Designing a nanobody against ribosomal protein bS20

The target is small ribosomal subunit protein bS20 from the Terrabacteria group: MPQRAHMEKHLRQTRKRTLRNRTRRRDMKEAVRAVVEAAQAGNADAVKGALPQAQQAIDKAARHGIIHPNTAGRRKSRLVARVRRMLEQE

The starting nanobody, numbered sequentially along its chain, is: QVQLQESGGGLVQAGGSLRLSCKASGIIFRLYFFTWYRQAPGKERELVALISASGSRVTVDSVKGRFTISRDNVQNTVYLEMNNLKPEDTAVYYCNAAKKGSRGQYWGQGTQVTVSS

Modelled complex:
Amino acid sequence: MPQRAHMEKHLRQTRKRTLRNRTRRRDMKEAVRAVVEAAQAGNADAVKGALPQAQQAIDKAARHGIIHPNTAGRRKSRLVARVRRMLEQE
Amino acid sequence: QVQLQESGGGLVQAGGSLRLSCKASGIIFRLYFFTWYRQAPGKERELVALISASGSRVTVDSVKGRFTISRDNVQNTVYLEMNNLKPEDTAVYYCNAAKKGSRGQYWGQGTQVTVSS
Repeated sequence: MPQRAHMEKHLRQTRKRTLRNRTRRRDMKEAVRAVVEAAQAGNADAVKGALPQAQQAIDKAARHGIIHPNTAGRRKSRLVARVRRMLEQE
Repeated sequence: QVQLQESGGGLVQAGGSLRLSCKASGIIFRLYFFTWYRQAPGKERELVALISASGSRVTVDSVKGRFTISRDNVQNTVYLEMNNLKPEDTAVYYCNAAKKGSRGQYWGQGTQVTVSS
């Protein structure tokens, strides 16, 4: 009896973590895409305003183990370089 | 001739809700990236939320969970749904449109939002 209740609690907790992580991954991808699209539209002010939100989403994904912490730094650097290049080609 | 027309602003009590609309004409709406900005008295204009042509969205931390940006490509309208409004949300709200390969951006004239305590 106690072992079954303990197992059921673990399954519920695992499902919650999986859903939260899926949401965090989606939020990161959406924020990055939106900043890139703002840069493609030549909207430097929108990029300036939204870039911190994308960087926060990348950092949050790293904190929760969705991406490796070493990857977070690289992704942020590549994002900044990419959007800067797009705005300069304007 | 491109026009962006904001509407839906007004006076509301703290905790209340408003929905701002930005109706666009003179453009191929689905190609455009839209941004809501706001400017409070004595402050710099700040980004609130944006929505890309593909529907990707960003909302700033100060309004995250309370404001939702959306678009209707049939009605050529962008919305900002504002819930649980606070006095610090008091500002003029501006709609902005831009697209890839365009030289200029288009701005609406703004709509006043006033939140009383």

All structures and binding outcomes here are computed predictions, and none comes from an experiment.

What does F33Y+G101A do to the starting design? It is expected to hurt badly. The binder's F33, in CDR1, rests against target E37, A38 and A46, while G101 in CDR3 only grazes target Q40. With both swaps the binder finds no reliable placement, so neither can be singled out.

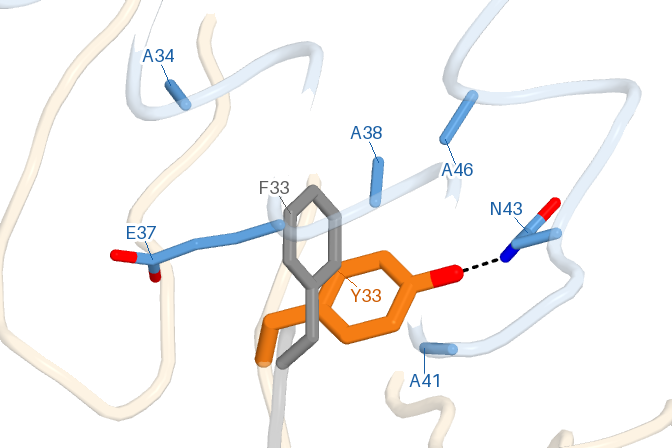
F33Y near target E37, A38 and A46, with the old side chain gray, the new one orange and target residues blue. Here and below, any dashes link polar atoms that lie close in one sampled model; the discussion ignores those that don't recur across predictions.

How does R57H+A98I fare? It too is expected to hurt greatly. In CDR2, R57 holds target E30 through a salt bridge and a backbone hydrogen bond, whereas the mostly uncharged histidine offers only hydrogen bonding. I98 in CDR3 gains packing on target A41 and N43, but the binder's Y37 and N96 lose their hydrogen bonds to target A46 and N43.

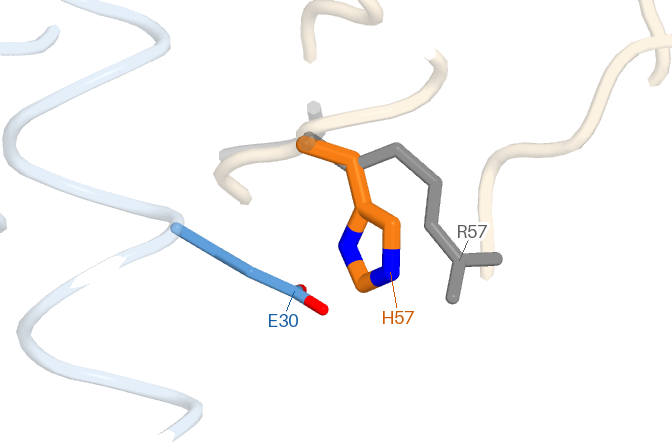
R57H beside target E30.

What about S56K+K100L? Expect it to hurt substantially. Lysine at CDR2 position 56 keeps serine's contact with target R33 and A34 but leaves E30, and the binder's R57 loses its backbone bond there. L100 in CDR3 trades target Q40 for A41. A long, positive side chain may sit poorly beside target R33, though either swap could be responsible.

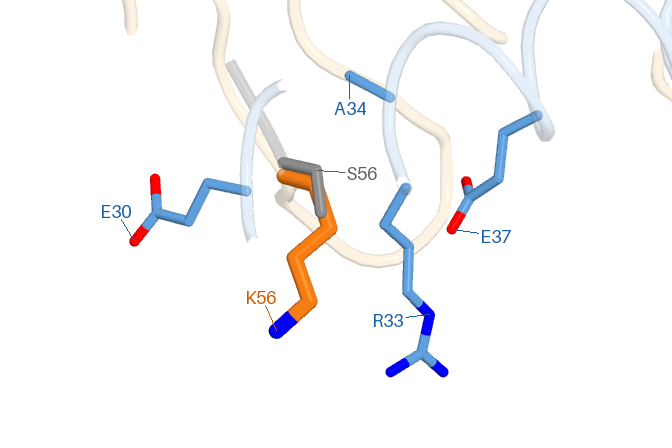
S56K with target E30, R33, A34 and E37.

What happens with F33Y alone? The swap is expected to hurt. Tyrosine leaves target E37 and A46, lies against A38, A41 and N43, and hydrogen-bonds to N43. Meanwhile the binder's Y37, R57 and N96 all lose hydrogen bonds. The added hydroxyl seems to win its partner by displacing the surrounding interface.

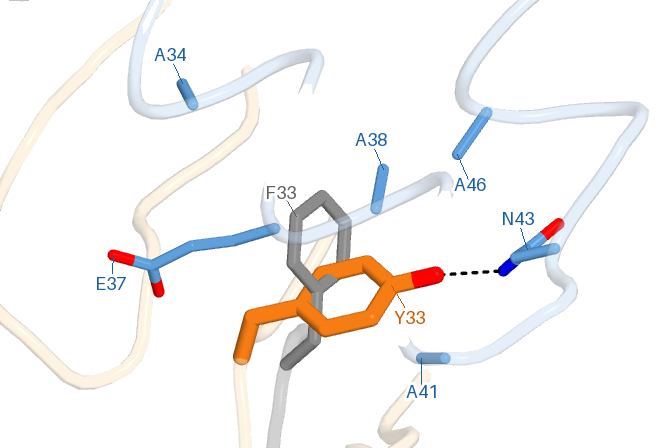
F33Y among target E37, A38, A41, N43 and A46.

Where does S52R+N96Q take the design? The pair is expected to hurt. Arginine at CDR2 position 52 replaces serine's hydrogen bond to target E37 with salt bridges to E30 and E37, and Q96 in CDR3 still bonds to target N43. However, the binder's S54 loses its own bond to E37, suggesting that arginine disturbs a site suited to small polar groups.

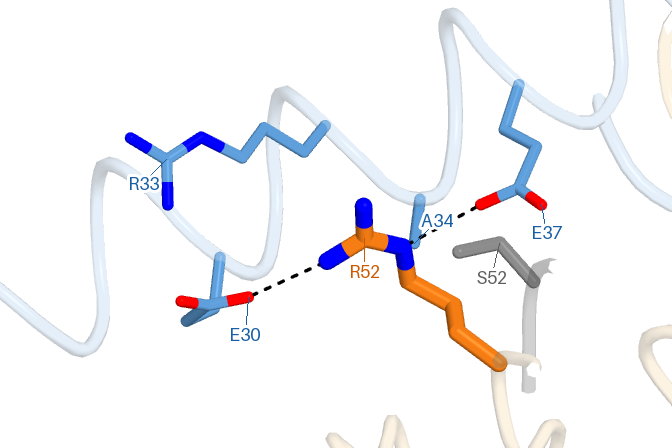
S52R with target E30, R33, A34 and E37.

How does the interface take K100Y? This swap is expected to hurt. Tyrosine lies against target Q40 just as lysine does, and the binder's L50 gains contact with target A34. These contacts do not explain the setback.

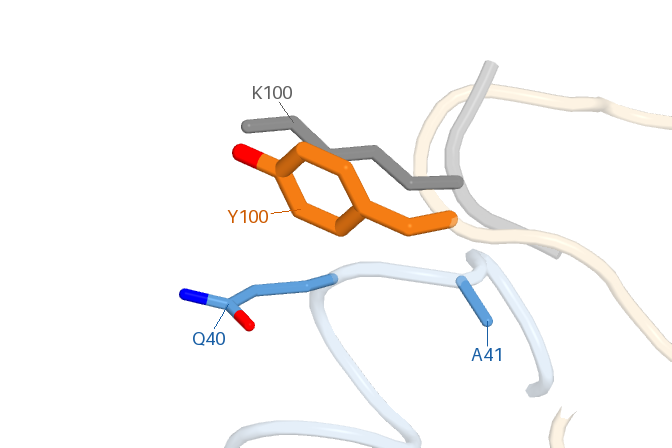
K100Y beside target Q40 and A41.

And K100A? It is expected to make little difference, and the starting design remains the current lead. Even alanine reaches target Q40, so lysine's length and charge appear dispensable here.

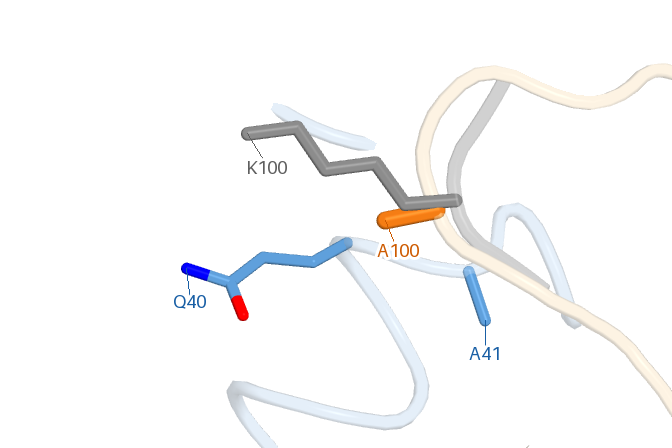
K100A beside target Q40 and A41.

What comes of A98N? Predicted binding stays about level, and the swap is not kept. Like alanine, asparagine only brushes target A41 and N43. The binder's F33 shifts from target E37 toward those residues and N96 loses its bond to N43, with no clear net effect.

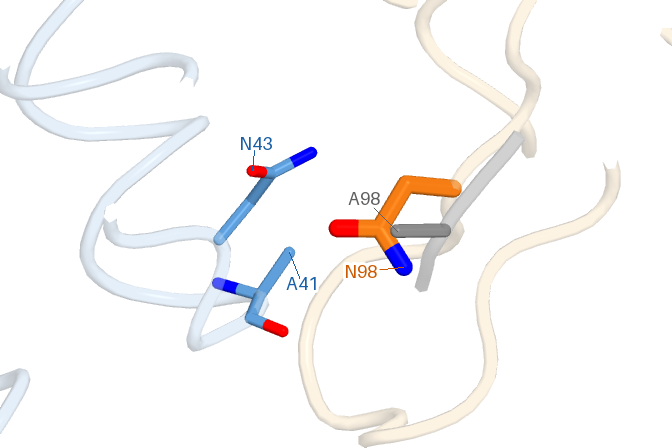
A98N near target A41 and N43.

How does F33Y+G101S turn out? It is expected to hurt. Y33 again bonds to target N43, the binder's R57 again loses its backbone bond to target E30, and S101 makes no lasting contact. Since F33Y is unfavorable alone, tyrosine is the likelier cause.

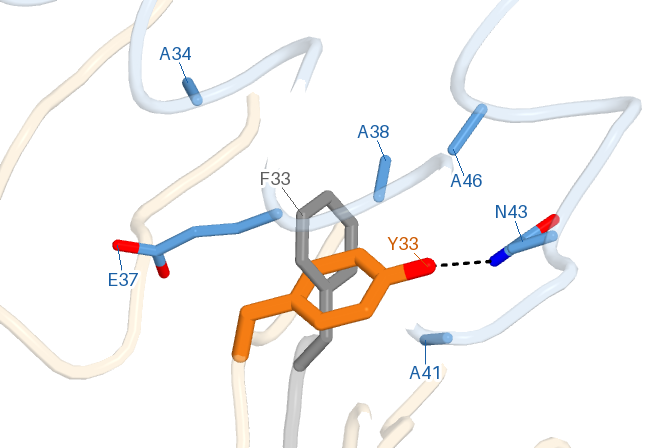
F33Y with target E37, A38, A41, N43 and A46.

What does G55N+K99R bring? It is expected to help, and this design becomes the current lead. Position 55 in CDR2 only skims target E30 before and after, as does position 99 in CDR3 with target A41. The contacts leave the gain unexplained, and neither swap can claim it alone.

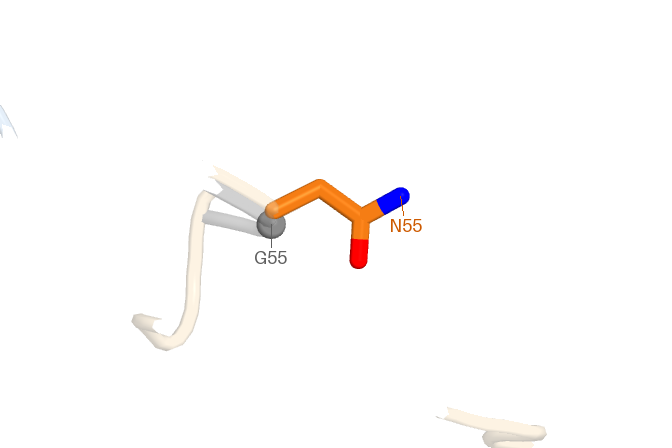
G55N, with no target residue close enough to be drawn.

What if the current lead takes V58E? The swap is expected to hurt severely. Valine in CDR2 nestles against target A31, A50 and Q53, but glutamate keeps only A31, and the binder's R57 loses both its salt bridge and its backbone bond to target E30. A negative charge probably fits poorly on this largely nonpolar patch.

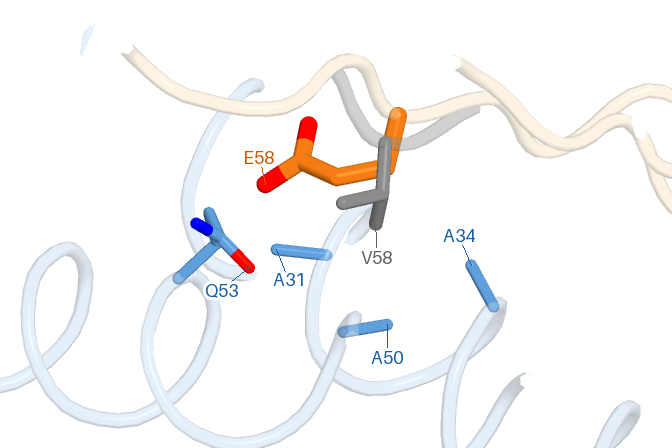
V58E with target A31, A34, A50 and Q53.

What is the effect of N96L? It is expected to hurt. Leucine resembles asparagine in size but has no polar group, so the hydrogen bond to target N43 fades to a glancing contact. A new salt bridge between the binder's R45 and target D45 apparently does not compensate.

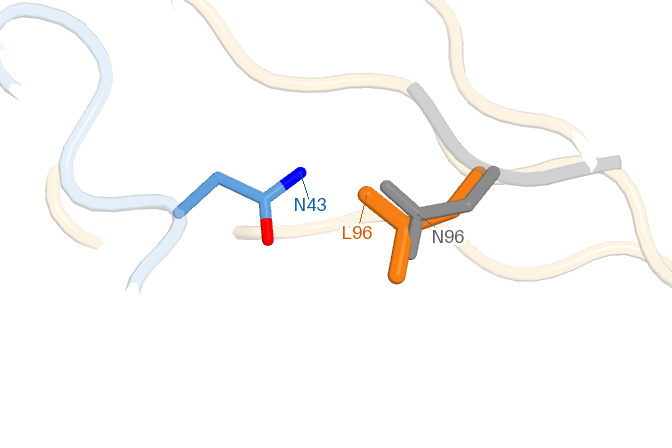
N96L beside target N43.

How about S52V+Q105I? Together they are expected to hurt. Valine presses against target A34 and E37 but cannot supply serine's hydrogen bond to E37, while I105 in CDR3 moves into firmer contact with target N43. The binder's R57 also loses its salt bridge to target E30. The extra nonpolar contact seems a poor exchange for these polar links.

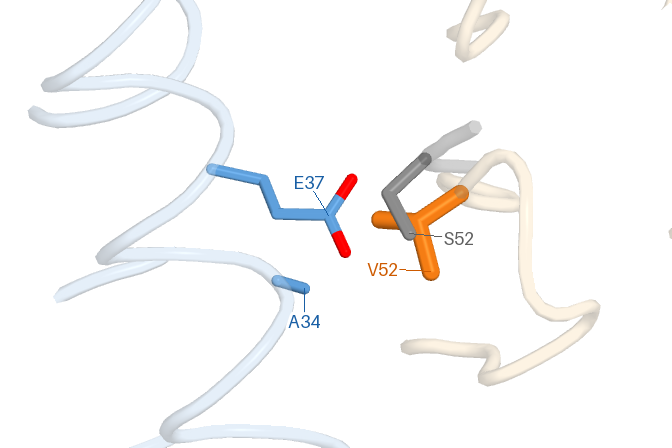
S52V beside target A34 and E37.

What follows from L50I+G101K? This design is expected to hurt binding. L50 in CDR2 lies loosely by target A34, A46 and A50. Isoleucine settles onto A46 as the binder's L47 slides from there to target A50, and K101 still only grazes target Q40. This reshuffling offers no clear reason for the decline.

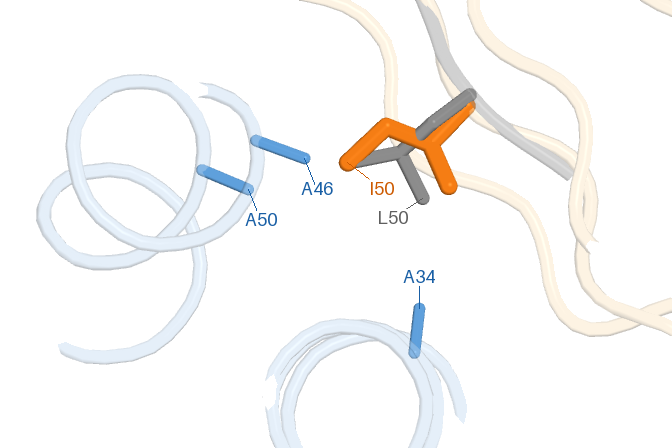
L50I with target A34, A46 and A50.

What does L50R+T59S do? It is expected to hurt heavily, leaving no dependable bound arrangement. The binder's T59 in CDR2 has only a faint contact with target Q53, whereas L50 faces a cluster of target alanines. A large, charged arginine among those methyl groups is a plausible cause, though the swaps are not tested separately.

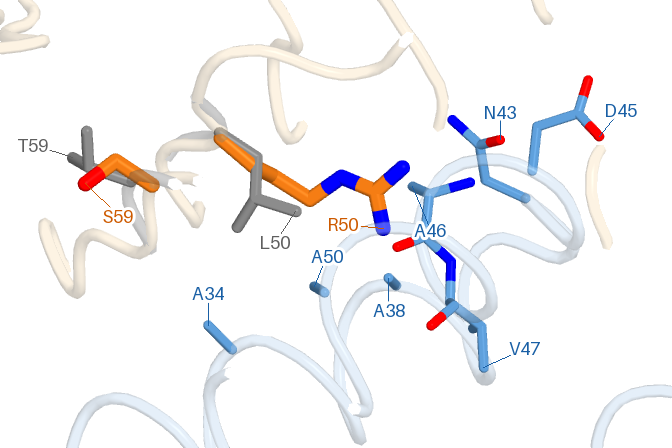
L50R+T59S laid onto the earlier design's pose, with target A34, D45, A46 and A50.

How does S56A+V58I compare? It is expected to help, and both swaps join the current lead. Alanine keeps serine's contacts with target E30, R33 and A34, so the hydroxyl seems unnecessary. Isoleucine keeps valine's contacts with target A31, A50 and Q53 and also reaches A34. Fuller nonpolar packing may explain the gain, but the credit belongs to the pair.

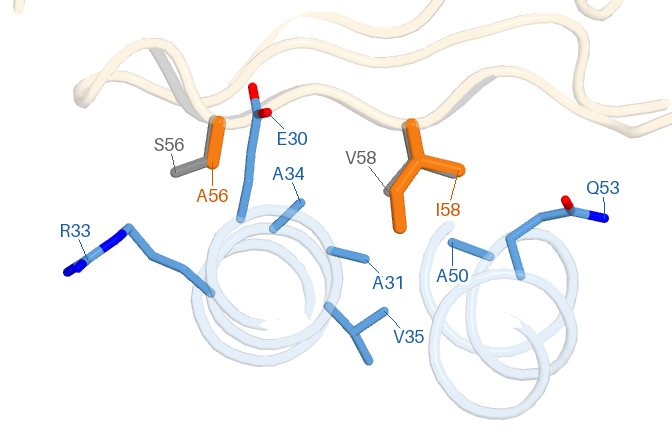
S56A+V58I with target E30, A31, R33, A34, A50 and Q53.

What happens with F33V? The swap is expected to help and is kept. In the current lead, phenylalanine touches target E37 and A38, while valine touches E37 and A41. The binder's L47 returns from target A50 to A46, and its L50 closes onto target A34. A smaller nonpolar side chain may let these neighbors seat better.

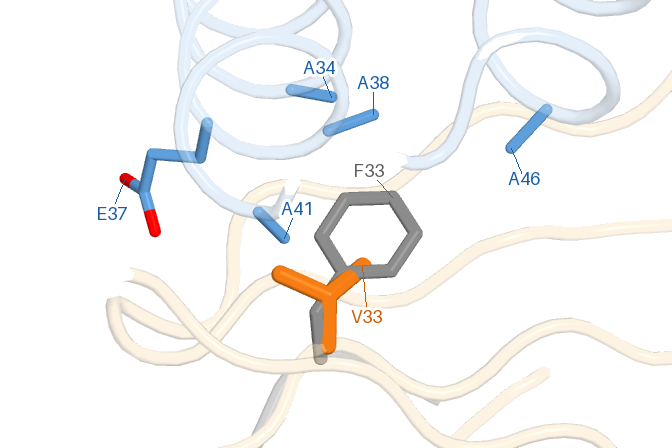
F33V with target A34, E37, A38, A41 and A46.

The best design overall carries F33V+G55N+S56A+V58I+K99R. It is predicted to bind far better than the starting nanobody, with a confidently modelled interface.

Its sequence is: QVQLQESGGGLVQAGGSLRLSCKASGIIFRLYVFTWYRQAPGKERELVALISASNARITVDSVKGRFTISRDNVQNTVYLEMNNLKPEDTAVYYCNAARKGSRGQYWGQGTQVTVSS

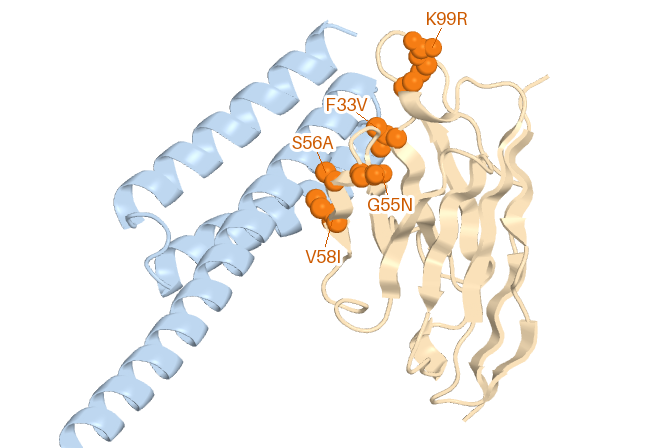
The final complex, with the target pale blue, the binder pale orange and side chains that differ from the start as orange spheres.

For this target, the predictions favor compact nonpolar side chains against its alanine-rich helices. On the binder, that means valine at 33, leucine at 47 and 50, and alanine at 56 together with isoleucine at 58.

They also favor keeping the polar anchors. The binder's R57 pairs with target E30, and its small S52 and S54 bond to target E37. Binder N96 and Q105 bond to target N43, while in the framework Y37 bonds to the backbone of target A46, R45 pairs with target D45, and D61 bonds to target Q56. At the margins, binder N55 and R99 are favored as a pair for unclear reasons, and position 100 accepts lysine or alanine.

The predictions argue against tyrosine at binder position 33 or 100, glutamate at 58 and leucine at 96. Less certainly, since these come with other swaps, they discourage long positive side chains at 50, 52 or 56, and losing S52 or R57. Above all, they favor added packing that leaves the binder's hold on target E30 and E37 intact.